Q: How does a small protein hold on to a surface that mixes oily and aromatic side chains with histidines, acids and many arginines and lysines? Nonpolar groups gain from burial, while polar ones need partners to replace the water they lose. That is the problem at this site on a putative oxidoreductase from Actinomycetes.

The target sequence is: MMTVYDSALTMEETTLRDAMSRFATGVSVVTVGGEHTHGMTANAFTCVSLDPPLVLCCVARKATMHAAIEGARRFAVSVMGGDQERTARYFADKRRPRGRAQFDVVDWQPGPHTGAPLLSGALAWLECEVAQWHEGGDHTIFLGRVLGCRRGPDSPALLFYGSDFHQIR

The starting minibinder, 73 residues long, is: SEFRRLMRKLIDMSKPPIPYSDVEDEDKEVQKLIDKLKKYIKEHGIDDPDSPEAKLLKKVIEKLQRNGYAVKN

Co-folded model of the target and the binder:
């Protein structure tokens, strides 16, 4: 005989990684220029406010990018298009060169507000100064004030879903 | 089984919901898990490259490498 407790629907428990793999995102590359030059593919990025213009990016506390943003207090975001999957994989590859050499194999221009590399062909670029940062467990939440943003070529977006890259068609 | 438990953990680590960390210690942790799985397969006589277990492990290692982990087969 089933009781009320026995008839309740149950859902399979899973991990945070698995659950978040079901949340589709765009893909960006976060960059820092100058002394701390570095690039890193990220999807933990969102708009926070339009006025004042704020975005956020979550960066692992042990990541090279964490120290780079702390040192520079400035960063840029290049929003990746569907034809830029190779570039997105490159800035996610832990075997990539360190420092300025990272950018020898990509086309980029220094941002007018930050000096950070803006990756050519991106759908959009944002340049930010760090306004605040907050502890988020093993990550830091960097709140960025947008100094400027520009629109790039009109092409399909690169997506991250199911822990893999996809393209809008 | 121990294989299933270890394999589930490795598969979970291949699903980066906040992807593309620069933290090199994570690669070492993943490599240790891969090494445990290889040892298990050998100890149980299922290390034939065509076995389901060996094929699955190879597929997950390749996914990890595509996602930027510095790990070895």
């Amino acid at each position: 005989m089933m009781t009320v407790y026995d008839s309740a629907l149950t859902m399979e428990e899973t991990t945070l990684r698995d659950a978040m793999s079901r949340f589709a995102t765009g893909v960006s590359v976060v960059t820092v220029g100058g002394e701390h030059t570095h690039g890193m593919t990220a999807n933990a990025f969102t708009c926070v406010s339009l006025d004042p213009p704020l975005v956020l990016c979550c960066v692992a506390r042990k990541a090279t990018m964490h120290a780079a943003i702390e040192g520079a207090r400035r960063f840029a975001v290049s929003v990746m298009g569907g034809d830029q999957e190779r570039t997105a994989r490159y800035f996610a590859d832990k075997r990539r060169p360190r420092g300025r050499a990272q950018f020898d194999v990509v086309d980029w221009q220094p941002g007018p507000h930050t000096g950070a590399p803006l990756l050519s062909g991106a759908l959009a670029w944002l340049e930010c100064e760090v306004a605040q940062w907050h502890e988020g467990g093993d990550h830091t939440i960097f709140l960025g004030r947008v100094l400027g943003c520009r629109r790039g070529p009109d092409s399909p977006a690169l997506l991250f879903y199911g822990s893999d890259f996809h393209q809008i068609r | 089984s121990e294989f299933r438990r270890l394999m589930r953990k490795l598969i979970d680590m291949s699903k980066p919901p906040i992807p593309y960390s620069d933290v090199e210690d994570e690669d070492k942790e993943v490599q240790k898990l891969i090494d445990k799985l290889k040892k298990y397969i050998k100890e149980h006589g299922i290390d034939d490259p065509d076995s389901p277990e060996a094929k699955l492990l190879k597929k997950v290692i390749e996914k990890l490498q595509r996602n930027g982990y510095a790990v070895k087969n």

A: Each effect comes from comparing predicted interfaces, so structures and outcomes alike are computed, not measured. Every mutant is judged against the parent sequence, meaning the best design so far.

Q: What does phenylalanine in place of Lys15 do in the binder's loop?

A: The starting design has no reliable placement on the target, so Lys15 has no known partner. The mutant ranks lower. It is not placed reliably either, and no contact explains the cost of trading a charge for a ring.

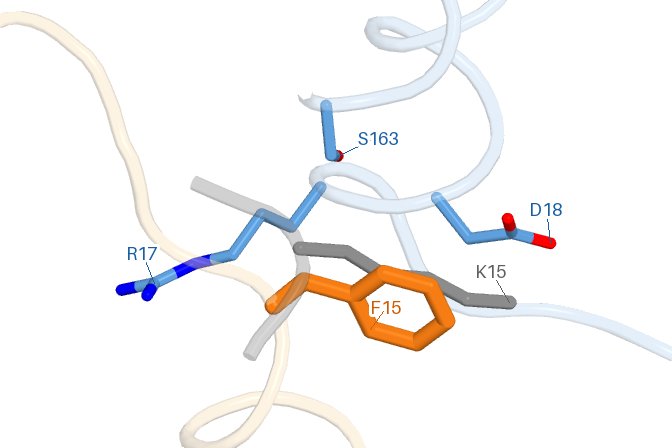
Phenylalanine (orange, new) in place of Lys15 (gray, old), with target residues Arg17, Asp18 and Ser163 in blue. These views use one predicted model apiece and draw its polar contacts as dashes; only those that persist from model to model count as bonds in the text.

Q: And leucine in place of Ile18, with isoleucine in place of Tyr20?

A: Neither loop residue has established contacts. Together the mutations are predicted to weaken binding. One moves a side-chain branch and the other removes an aromatic ring, but their effects cannot be separated.

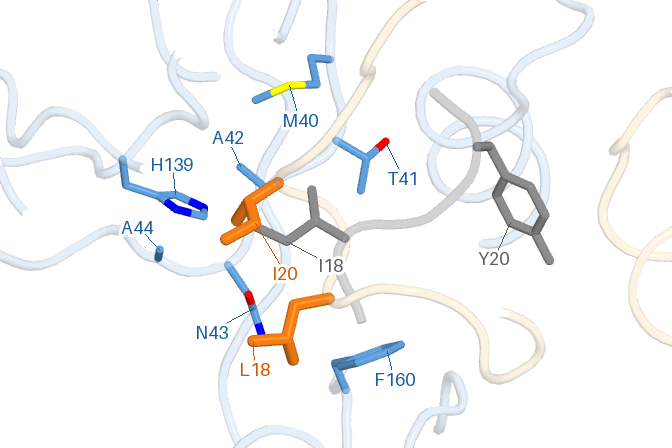
Leucine in place of Ile18 and isoleucine in place of Tyr20, with the old binder overlaid on the new pose beside target Thr41, His139 and Phe160.

Q: What about asparagine in place of Asp12, plus phenylalanine in place of Pro19?

A: Asp12 is in the binder's first helix and Pro19 in the loop, both with unknown partners. This pair ranks lower. A charge and a backbone constraint disappear together, and the binder's position stays uncertain.

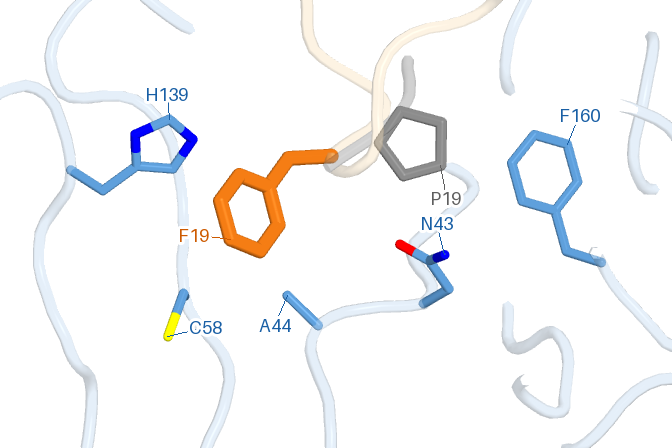
Phenylalanine in place of Pro19, with target Asn43, Ala44 and His139.

Q: How does proline in place of Glu24 fare?

A: Glu24 lies in the binder's second helix, its contacts unresolved. The ranking is essentially unchanged, and the parent sequence stays. Proline is often tolerated at the start of a helix, which may apply here.

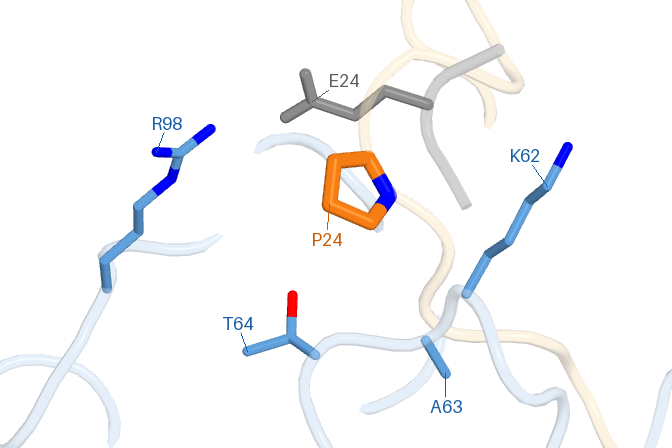
Proline in place of Glu24, with target Lys62, Thr64 and Arg98.

Q: What happens with methionine in place of Lys15?

A: Replacing this loop lysine, still without a defined partner, is predicted to weaken binding. Both methionine and phenylalanine remove its positive charge, so that charge may matter, though no dependable structure shows how.

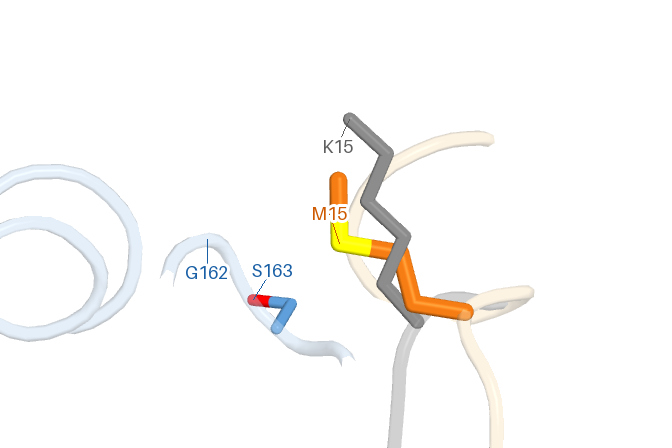
Methionine in place of Lys15, with the old binder superimposed on the new pose beside target Gly162 and Ser163.

Q: And tyrosine in place of Ser21?

A: The surroundings of this loop serine are uncertain, and the mutant ranks lower. A large ring might be hard to fit where a small side chain sits, but that is conjecture.

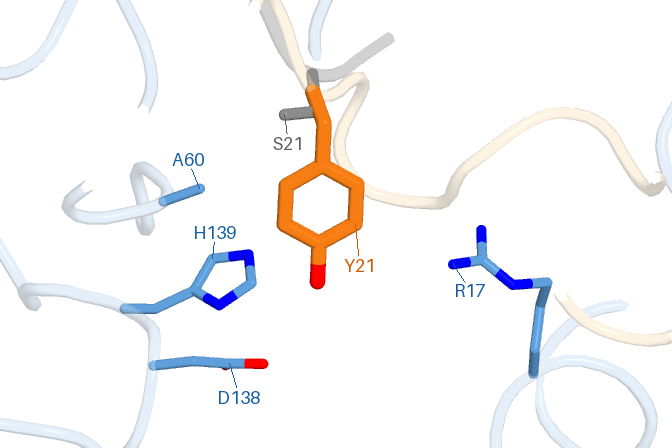
Tyrosine in place of Ser21, with target Ala60, Asp138 and His139.

Q: What does glutamine in place of Arg66 do?

A: Arg66 belongs to the binder's third helix and has no assignable contact. Predicted binding weakens. Glutamine stays polar while dropping the charge, but the complex is too uncertain to supply a reason.

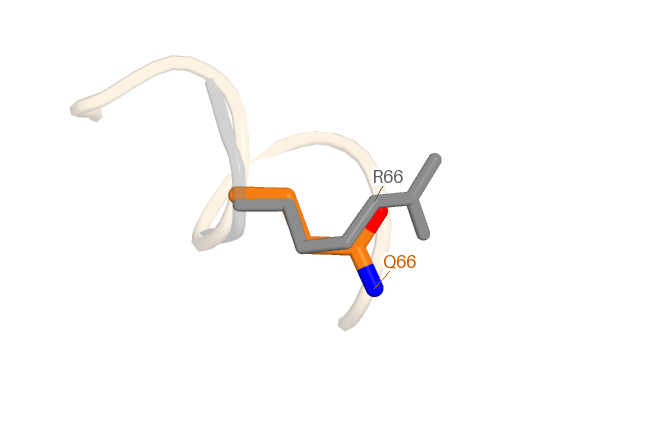
Glutamine in place of Arg66, with the old binder overlaid on the new pose and no target residue near enough to draw.

Q: And glutamate in place of Arg66?

A: Reversing the charge of that same arginine also ranks lower. Evidently a site rich in basic residues does not reward every added acid.

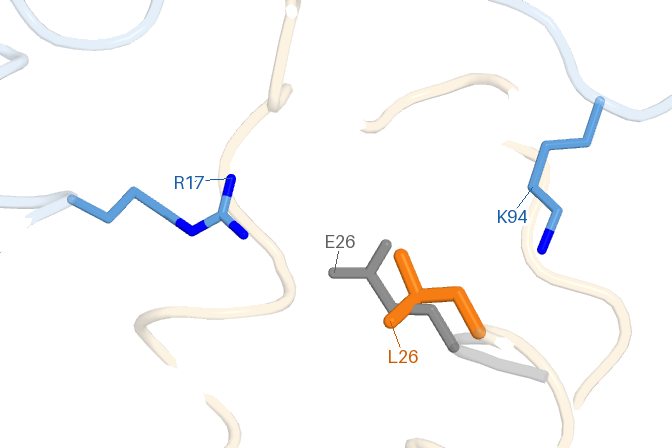
Glutamate in place of Arg66, with the old binder overlaid on the new pose and no target residue within drawing range.

Q: How about leucine in place of Glu26?

A: This acid in the binder's second helix has no trustworthy contacts in the parent sequence. The mutation is expected to weaken binding. Losing a negative charge could matter against a basic surface, although the mutant's placement is unresolved too.

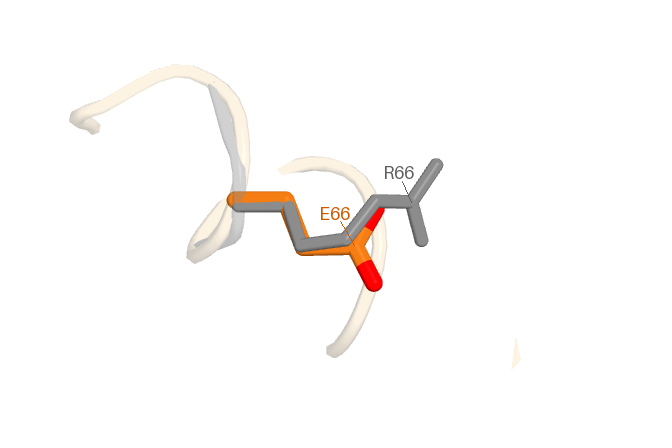
Leucine in place of Glu26, with target Arg17 and Lys94.

Q: What comes of threonine in place of Pro19, with aspartate in place of Tyr69?

A: These residues sit in separate binder loops, neither with known partners. The mutant ranks below the parent sequence, and nothing shows which mutation is responsible.

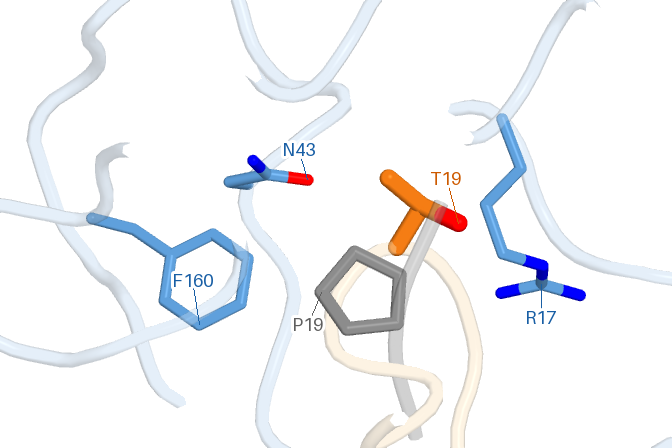
Threonine in place of Pro19, with target Arg17, Asn43 and Phe160.

Q: And serine in place of Asp22, with methionine in place of Gln65?

A: Contacts are undefined for both the loop aspartate and the third-helix glutamine. The pair is predicted to weaken binding. An acid and an amide are lost at once, with no settled geometry to interpret.

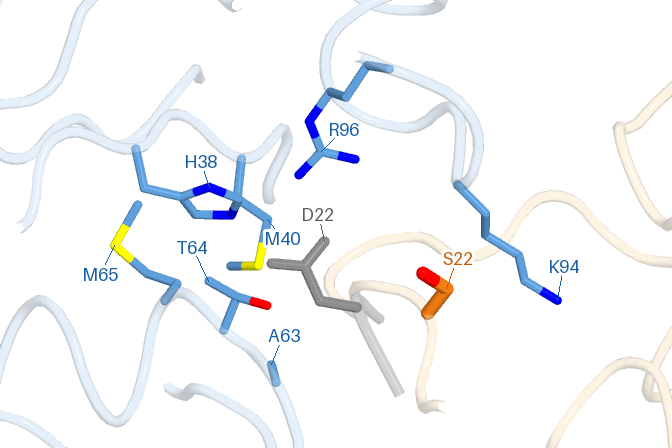
Serine in place of Asp22, with target His38, Thr64 and Arg96.

Q: What about valine in place of Ile18, with glutamine in place of Tyr20?

A: Again the old loop residues have no assigned partners, and the mutant ranks lower. Both mutations reduce nonpolar surface, a possible but unconfirmed cause. The starting design remains the parent sequence.

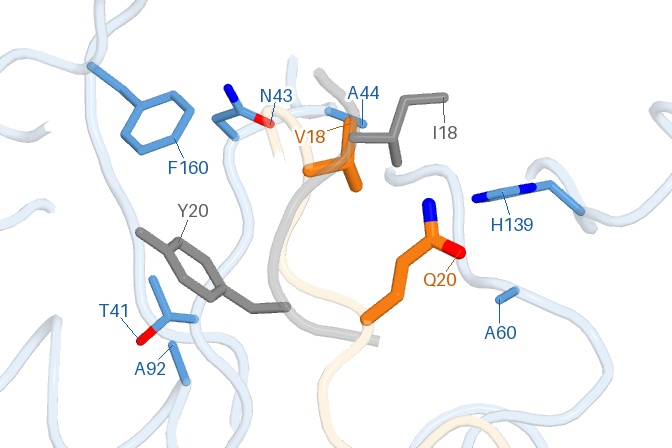
Valine in place of Ile18 and glutamine in place of Tyr20, with target Thr41, His139 and Phe160.

Q: What does methionine in place of Pro16 do?

A: Pro16 is another loop residue without defined contacts. This mutation is predicted to strengthen binding and is carried forward. The binder now has a credible placement, in which its Met16 only grazes target Arg17, Phe160 and Ser163. Such light contact hardly explains the gain. Perhaps removing proline's ring lets the loop take a shape that fits the site.

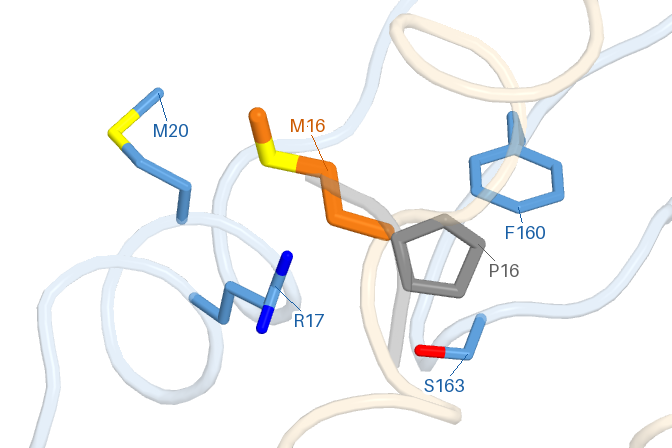
Methionine in place of Pro16, with target Arg17, Phe160 and Ser163.

Q: And phenylalanine in place of Pro17, next door?

A: In the parent sequence, Pro17 rests against target Phe160. The mutant ranks higher and becomes the parent sequence. Binder Phe17 lies against target Arg17, binder Met16 settles onto target Phe160 and Phe165, and the backbone of binder Lys15 gains a hydrogen bond to that arginine. Meanwhile binder Asp12 loses its packing and salt bridge with the arginine, and Lys15 leaves target Asp18.

Aromatic rings pair well with arginine's flat, charged end, and flexible methionine fits well against rings. The gain plausibly comes from this wider rearrangement, which seems to outweigh the lost salt bridge.

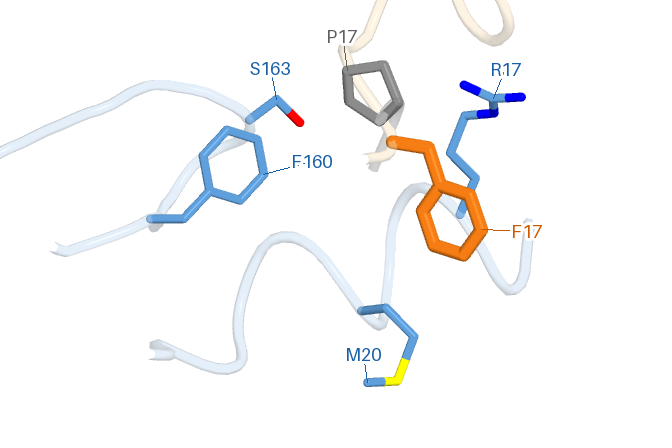
Phenylalanine in place of Pro17, with target Arg17, Met20 and Phe160.

Q: How do glutamine in place of Pro19 and serine in place of Asp27 fare?

A: Binder Pro19 sits against target His139 and hydrogen bonds to it through the backbone, while Asp27, in the second helix, leans on target Lys94. Predicted binding strengthens, and both mutations are kept.

Gln19 preserves the proline's contacts, adds a side-chain hydrogen bond to target His139 and reaches target Ala44. Ser27 scarcely meets Lys94. Binder Asp12 also loses contact with target Thr15, and binder Ser21 loses a hydrogen bond to the backbone of target Thr41. An amide long enough to pair with the histidine is a likely benefit, one that phenylalanine and threonine lack. However, each of these replacements at position 19 comes with a second mutation, so the credit is uncertain.

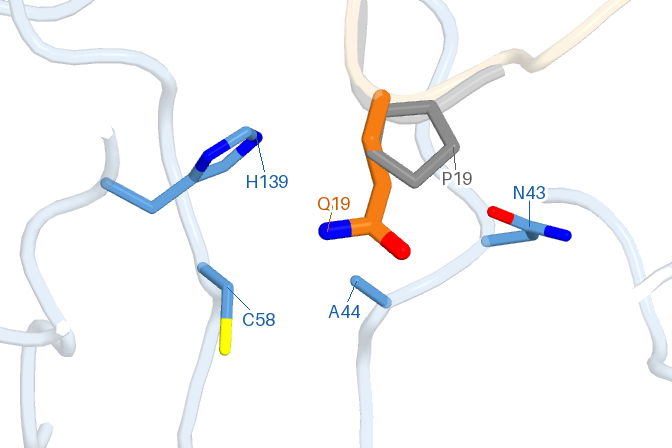
Glutamine in place of Pro19, with target Asn43, Ala44 and His139.

Q: What about leucine in place of Ile18, with arginine in place of Gln65?

A: Binder Ile18 nestles among target Thr41, Ala42, Asn43, Phe160 and Phe165, and the backbone of binder Gln65 hydrogen bonds to target Arg95. The mutant ranks about level and is not adopted. Leu18 keeps those neighbours except Ala42, and binder Ser21 regains its bond to the Thr41 backbone. Arg65 retains the bond to Arg95, which needs no particular side chain. Small gains and losses may cancel.

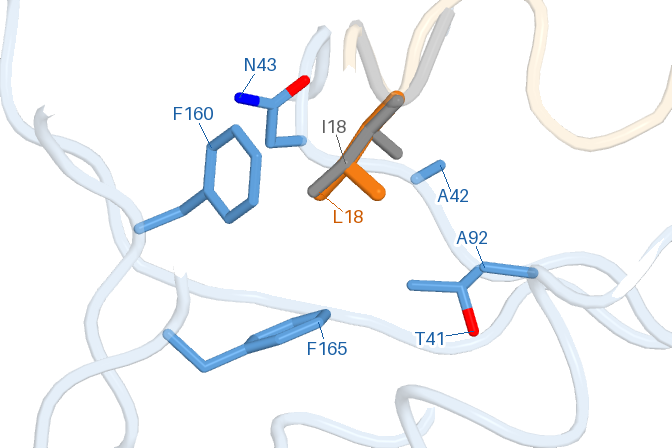
Leucine in place of Ile18, with target Thr41, Ala42, Asn43, Phe160 and Phe165.

Q: And phenylalanine in place of Met13, with tyrosine in place of Arg66?

A: Met13, in the binder's first helix, just brushes target Arg17, and binder Arg66 does the same to target Arg89. The pair is predicted to strengthen binding and joins the parent sequence. Phe13 remains peripheral, but Tyr66 packs against Arg89, and binder Asn67 gains a hydrogen bond to it.

A ring probably suits that arginine better than another positive charge does. Removing the charge alone may be insufficient, since glutamine and glutamate rank lower here, albeit in the starting design. A contribution from Phe13 cannot be excluded.

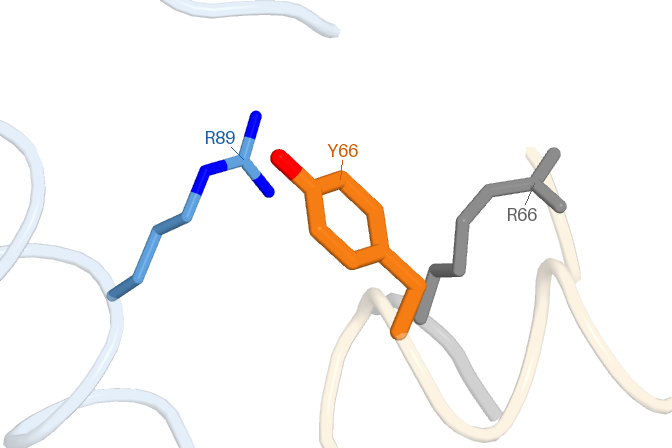
Tyrosine in place of Arg66, with target Arg89.

Q: What do glutamine in place of Glu24 and aspartate in place of Glu26 do?

A: Binder Glu24 forms a salt bridge with target Arg98, while binder Glu26 both lies along target Lys94 and pairs with its charge. The mutant ranks lower and is set aside. The Arg98 bridge disappears, and the shorter Asp26 keeps its bridge but loses the packing. New contacts with Lys94, packing from binder Gln24 and a backbone hydrogen bond from binder Val23, apparently fail to compensate. Either mutation could be responsible, though in the starting design position 24 tolerates proline whereas position 26 suffers with leucine.

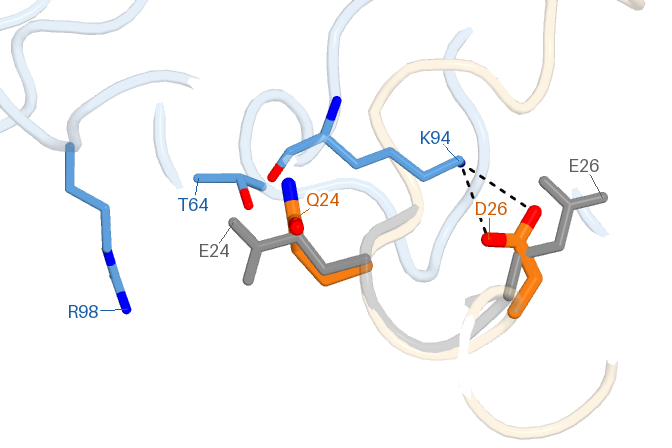
Glutamine in place of Glu24 and aspartate in place of Glu26, with target Thr64, Lys94 and Arg98.

Q: Which design ranks highest overall?

A: The one carrying Phe13, Met16, Phe17, Gln19, Ser27 and Tyr66. It ranks far above the start, and its interface is predicted with confidence.

Its sequence is: SEFRRLMRKLIDFSKMFIQYSDVEDESKEVQKLIDKLKKYIKEHGIDDPDSPEAKLLKKVIEKLQYNGYAVKN

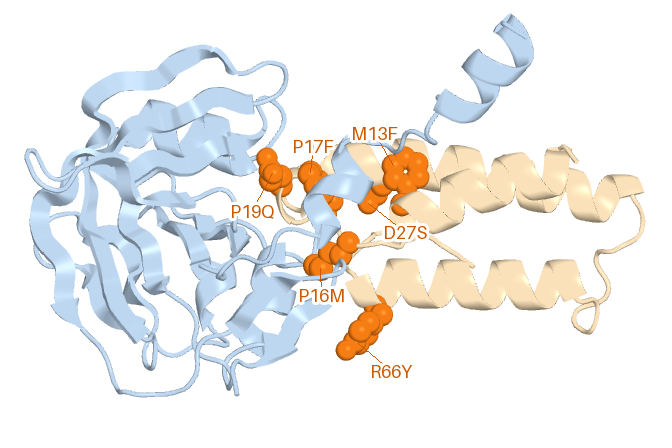
The whole final complex, with the target pale blue, the binder pale orange and side chains that differ from the start as orange spheres.

Q: So what does this target want from a binder?

A: The predictions favor a loop, binder positions 15 to 23, that offers nonpolar side chains followed by polar ones. Methionine at 16 and isoleucine at 18 cover target Phe160 and Phe165, and an aromatic ring at 17 meets target Arg17. Glutamine at 19 and tyrosine at 20 hydrogen bond to target His139 and Asp138, respectively. A small serine at 21 fits against target Ala92. Aspartate at 22 pairs with target Arg96 and hydrogen bonds to target His38 and the backbone of target Thr64 and Met65.

Beyond that loop, they favor glutamates at binder positions 24 and 26 for target Arg98 and Lys94, and tyrosine at 66 with asparagine at 67 for target Arg89. The binder's backbone at 65 and 68 adds hydrogen bonds to target Arg95 and Lys94.

They disfavor keeping proline at binder positions 16 and 17, nonpolar replacements at 15 or 26, and a bulky ring at 21. More tentatively, because the evidence comes from paired mutations, they discourage giving up the binder's Tyr20 or Asp22, or neutralizing Glu24 while shortening Glu26.